Antibody variants against barley non-specific lipid-transfer protein 1

A histidine sits in a loop just beyond a helix of barley non-specific lipid-transfer protein 1, offering a ring that can both stack and hydrogen-bond. Around it lie glycines, aliphatic side chains and a few charges. Our binder is an antibody Fv, numbered sequentially along each chain. Every structure and outcome here is computed, and none is an experimental measurement.

The target: LNCGQVDSKMKPCLTYVQGGPGPSGECCNGVRDLHNQAQSSGDRQTVCNCLKGIARGIHNLNLNNAASIPSKCNVNVPYTISPDIDCSRIY

The starting antibody: VH: QVQLVQSGAEVKKPGASVKVSCKASGYDFRYHPMHWVRQAPGQGLEWMGYIMIFFDTANYHQNFKDRVTMTRDTSISTAYMELSRLRSDDTAVYYCARMQLSGYRQSGLDPWGQGTTVTVSS VL: DIVMSQSPSSLSASVGDRVTITCKSSQSIYNSNFGRNDLAWYQQKPGKSPKLLIYWASNRESGVPDRFSGSGSGTDFTLTISSLQPEDFATYYCQQDYRGSTFGQGTKLEIK

Co-folded model of the target and the binder:
């Protein structure tokens, strides 16, 4: 699992994290797919760091929308999706 | 050191296209959007758009959206801007500029490339 | 587009002077999501690329001398050089990055 794969799965979330409506079904499917594919603690740390990097690179990131993705998609993500994620504590 | 190195000067005829490259080094290329800004002789700065590297998704200023394409190749940390159907008033210096992060938030354009002069003449 | 209007278009000043350049936006560029104004200031010397001076209206970029300061909020912004030095001869641009991006038309500062 690498950041290229994370980028591909998260691309449908772009409109929502920029303040648009959603999250879309495709966005939620992407988050769920990443959650299910991350089978080791190493995978989960990789996904976390990739998501942190994406959040940093989005022009005019809507912080509330980004943070809301796990709950609105009903995916148990053990951190807040933001530019400031502490990925060292992911298990 | 964070560095952006652009391709060399171009001389083009009206109707042609130009593709300017911008090679990045010294930072994680994937996570910093690349902006493109041009400056006609004796004029101010004109924003053209940006590309999100990780999504390969560009946002173009309305004045350029039907003639500009911004792309990148992550394997060589290089961004590209292609402008088609060139006119004499496209004569300018074209800059790439990295979106910097401060406290992990997008802050301003730093650094800028050295600029690429494009001259469009009949 | 959000129009960015700089004033003055040019000025001449002496070494040691306090110089003020203003930038007004056609609408507010205060980003309530991040609690900041999406405004930057750049310096460009002849034949050179622009250099970032100030971001978020008032934050000085690393390595920029403390004689440069920015202020303002919403639609009205100011760049101040508290004691002008010979190397400050340049053109100065403001930029909004709130919706798309636009630059002011520039202010050319000439040293007498």

That histidine is target H59, initially flanked by heavy-chain Y50 and light-chain D97. Heavy-chain F54 and F55 lie against the target's helices, while the third heavy-chain loop reaches target R56, P83 and D84.

Step 1. We change heavy-chain Y to T at position 104, and computed binding goes up sharply. Threonine keeps the tyrosine's contacts with target R56 and P83 and adds a hydrogen bond to target D84. A compact side chain may simply fit this corner better. This variant becomes the current lead.

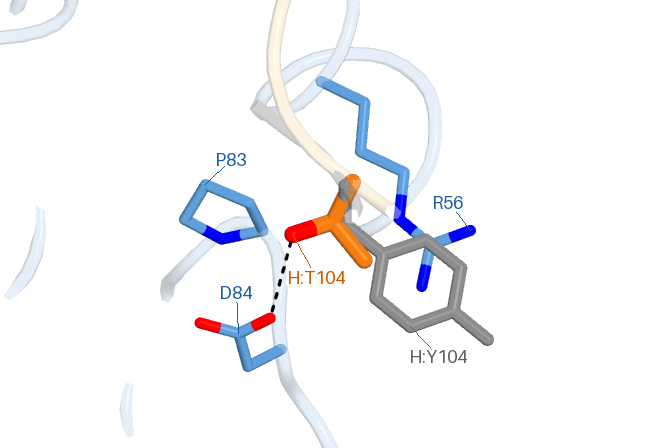
Heavy-chain Y to T at position 104, with the old side chain gray, the new one orange, and target R56, P83 and D84 blue. Throughout, dashed lines are the polar contacts of just the one model drawn; the description keeps to bonds found in a majority of the models.

Step 2. Heavy-chain R to Y at position 30, S to D at 102 and Q to R at 106 give a far poorer predicted binder. Heavy-chain Y30 hydrogen-bonds to target D7 but cannot form arginine's salt bridge. Heavy-chain R106 loses glutamine's hydrogen bonds to target G57 and H59, and position 102 makes no lasting contact either way. The lost polar pairings may explain the drop.

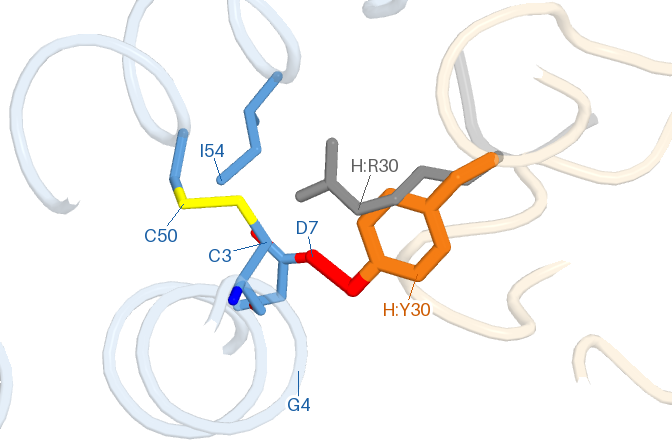
Heavy-chain Y replacing R at position 30, near target C3 and D7.

Step 3. Heavy-chain P to V at position 33 and T to D at 104, with light-chain F to Y at 34, are predicted to be tolerated. The valine touches target G57 and H59, the tyrosine bonds to target L61's backbone, and the aspartate trades the bond to target D84 for a salt bridge with R56. Heavy-chain R30 loses its salt bridge, perhaps offsetting the gains. We keep the current lead.

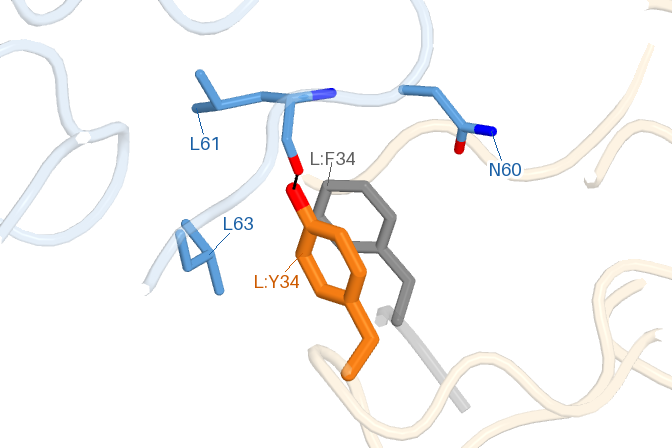
Light-chain F to Y at position 34, beside target N60, L61 and L63.

Step 4. Heavy-chain M to L at position 99, with light-chain F to Y at 34 and D to S at 97, is predicted to be advantageous. Leucine reaches target H59, which methionine did not, and heavy-chain H35 joins it as the serine lets go. Tyrosine, with its extra hydroxyl, again bonds to target L61's backbone. We cannot divide the credit, and all three carry forward.

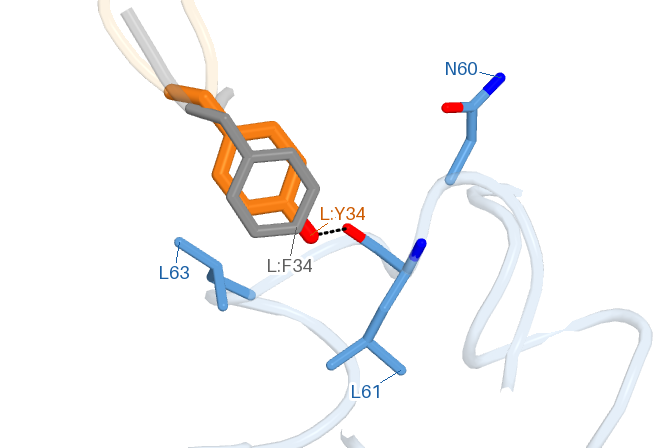
Target N60, L61 and L63 around light-chain F to Y at position 34.

Step 5. With heavy-chain P to N at position 33, F to I at 54 and T to W at 104, computed binding goes down steeply. The asparagine only grazes target G57 and H59, and the isoleucine loses the ring's contacts with target G57 and I58. Tryptophan still hydrogen-bonds to target D84, so that bond alone seems no guarantee.

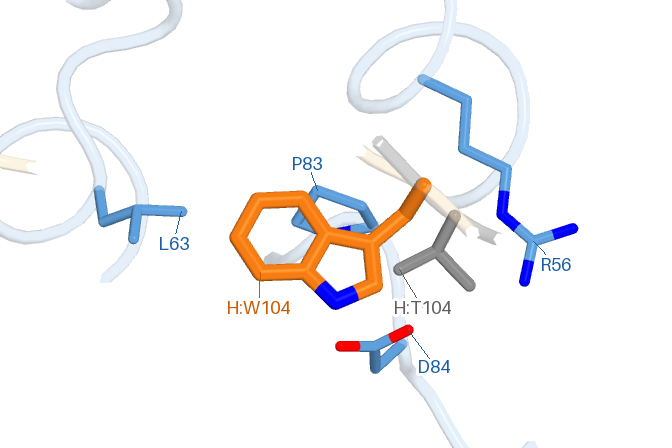
Heavy-chain T to W at position 104, among target R56, L63, P83 and D84.

Step 6. Heavy-chain M to I at position 52 and light-chain N to Q at 33 make a better predicted binder. Isoleucine keeps target L14 but loses I58. Glutamine, one carbon longer than asparagine, retains the bond to target L61's backbone, adds one to L63's and touches N62. That reach plausibly helps, though both substitutions enter the current lead together.

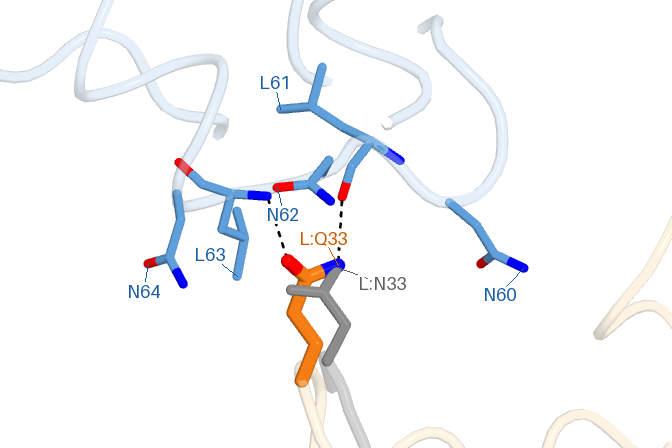
Light-chain N to Q at position 33, along target N60 through N64.

Step 7. Heavy-chain F to W at position 54 and F to I at 55, with light-chain R to N at 36, are predicted to be severely damaging. Tryptophan leaves target G57 and I58 for C3 and G53. Isoleucine gives up target M10 and a backbone hydrogen bond with K11, and the shorter asparagine loses the bond to target N60. Thinner coverage of the helices may contribute.

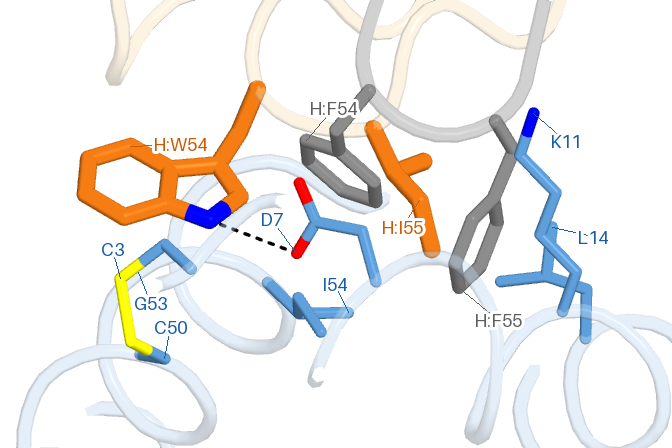
Heavy-chain F to W at position 54 and F to I at 55, with target C3, D7, K11, L14, G53 and I54.

Step 8. We try heavy-chain R to M at position 30, I to S at 52 and T to N at 104, and get a far poorer predicted binder. The old side chains engaged target D7, L14 and the patch around D84, respectively. The variant cannot be placed reliably on the target, so no new contacts explain the result.

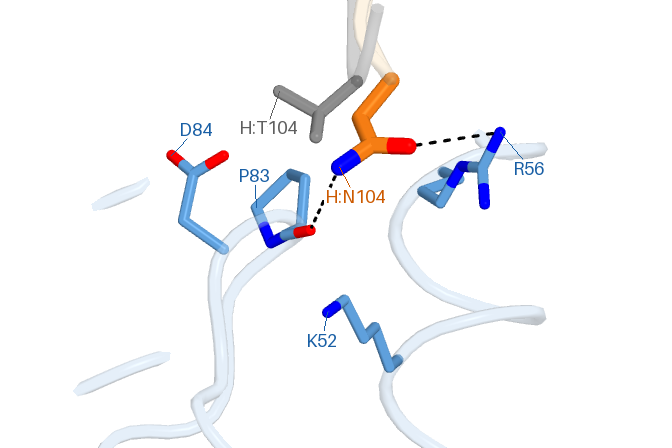
Heavy-chain T to N at position 104, with target K52, R56, P83 and D84.

Step 9. After heavy-chain R to Y at position 30 and R to G at 105, computed binding goes down. Salt bridges to target D7 and D84 both disappear. Tyrosine keeps a hydrogen bond to target D7, but glycine has no side chain to offer, and heavy-chain T104 slips off target R56 and P83, perhaps because its loop loosens.

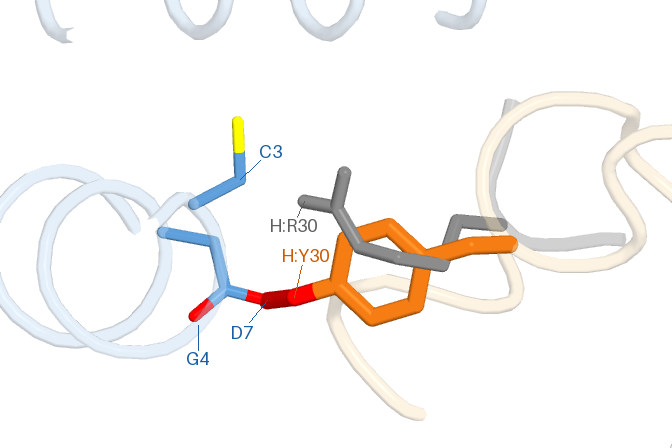
Heavy-chain R to Y at position 30, beside target C3, G4 and D7.

Step 10. Heavy-chain R to Y at position 30 and Q to R at 106, plus light-chain Q to N at 33, are predicted to be very damaging. The salt bridge to target D7 goes again, heavy-chain R106 bonds to the backbone of target H59 instead of R56, and asparagine loses the bond to target L63. Any of these could contribute.

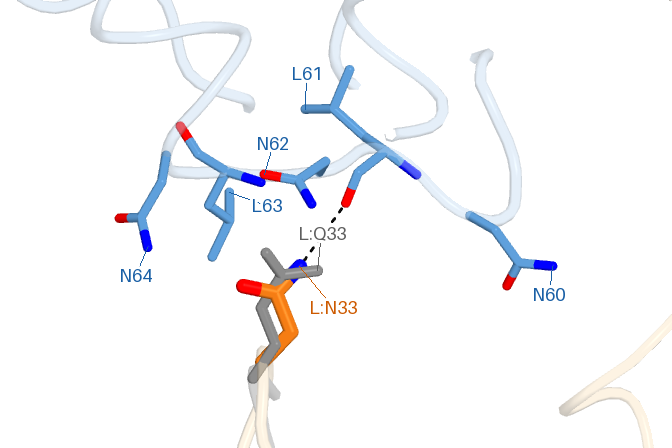
Light-chain Q to N at position 33, facing target N60 through N64.

Step 11. Heavy-chain F to W at position 54, now alone, is predicted to be tolerated, and the current lead stays. The larger ring gains target C3 and G53 but loses I58, while heavy-chain R30 loses its salt bridge. The damage in step 7 therefore probably comes from the other substitutions or from the combination.

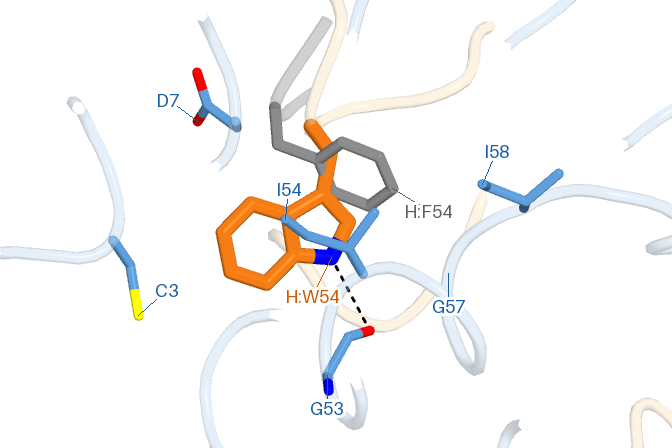
Heavy-chain F to W at position 54, among target C3, D7, G53, I54, G57 and I58.

Step 12. Heavy-chain T to W at position 104 and R to Y at 105, with light-chain Q to N at 33, yield a poorer predicted binder. Tryptophan touches target D84 without threonine's hydrogen bond, and tyrosine replaces the salt bridge there with a hydrogen bond. Asparagine no longer bonds to target L61. Adjacent bulky rings, or shorter light-chain reach, may be the cost.

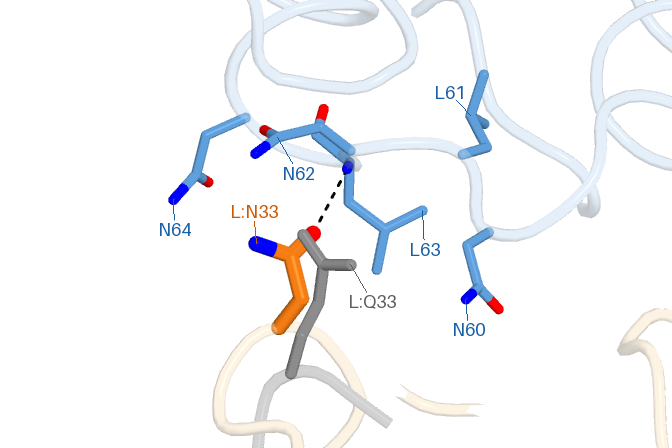
Target N60 through N64 beside light-chain Q to N at position 33.

Step 13. With heavy-chain T to P at position 104 and R to Y at 105, and light-chain S to D at 97, computed binding goes up slightly. Proline rests against target P83 and D84 and tyrosine against P83, although both polar links to D84 vanish. The restored aspartate hydrogen-bonds to target H59. That bond, or proline's rigidity, may compensate. This becomes the current lead.

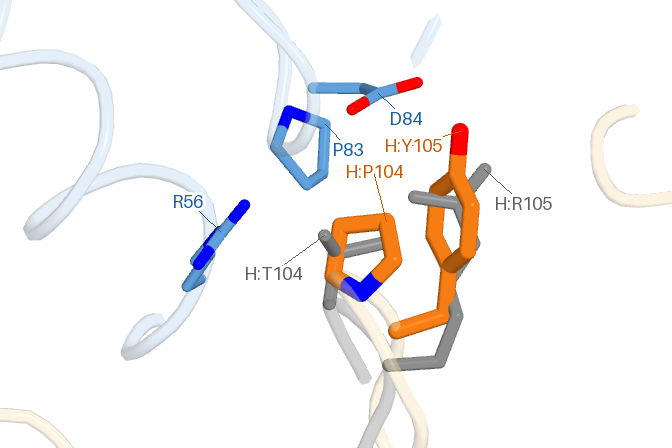
Heavy-chain T to P at position 104 and R to Y at 105, with target R56, P83 and D84.

Step 14. Heavy-chain P to N at position 33, I to M at 52 and Q to R at 106 leave computed binding about level, and are not kept. Asparagine bonds to target G57's backbone, methionine loses target I58, and arginine exchanges bonds to the backbone of target R56, I58 and N60 for bonds to H59. So this arginine need not be the culprit in steps 2 and 10.

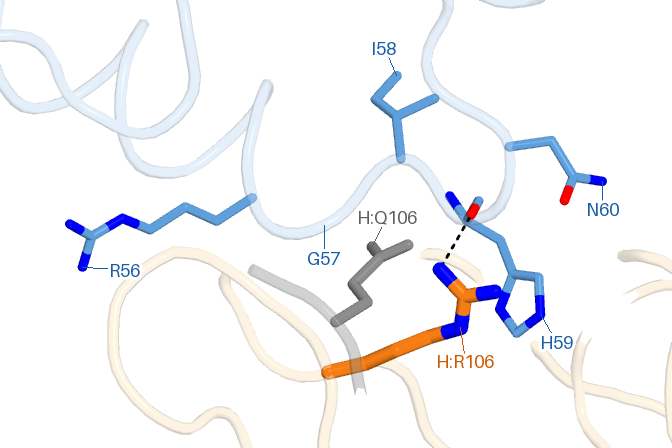
Heavy-chain Q to R at position 106, along target R56 through N60.

The best design overall comes from step 13 and is a far better predicted binder than the start. It differs by heavy-chain I52, L99, P104 and Y105 and light-chain Q33 and Y34.

Its sequence: VH: QVQLVQSGAEVKKPGASVKVSCKASGYDFRYHPMHWVRQAPGQGLEWMGYIIIFFDTANYHQNFKDRVTMTRDTSISTAYMELSRLRSDDTAVYYCARLQLSGPYQSGLDPWGQGTTVTVSS VL: DIVMSQSPSSLSASVGDRVTITCKSSQSIYNSQYGRNDLAWYQQKPGKSPKLLIYWASNRESGVPDRFSGSGSGTDFTLTISSLQPEDFATYYCQQDYRGSTFGQGTKLEIK

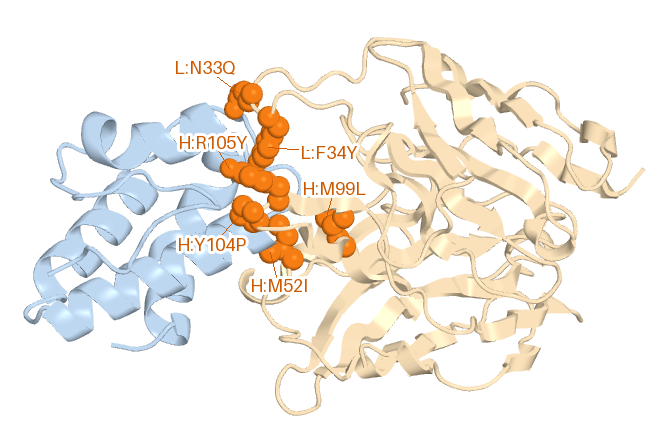
The whole final complex, with the target pale blue, the binder pale orange and side chains that differ from the start as orange spheres.

So what does this target want? On its helices, the predictions favor aromatic rings at heavy-chain 54 and 55, an aliphatic side chain at heavy-chain 52, and heavy-chain R30 opposite target D7. Around target H59, they favor enclosure by heavy-chain Y50 and L99, with heavy-chain Q106 and light-chain Q33 and Y34 hydrogen-bonding to nearby backbone. Beside target P83, they favor compact threonine or proline at heavy-chain 104, where threonine gives the only gain traced to a single substitution.

The predictions argue against large rings at heavy-chain 104. More tentatively, since these changes always come with others, they argue against replacing heavy-chain R30 or F55, putting serine at heavy-chain 52 or glycine at 105, and shortening light-chain Q33.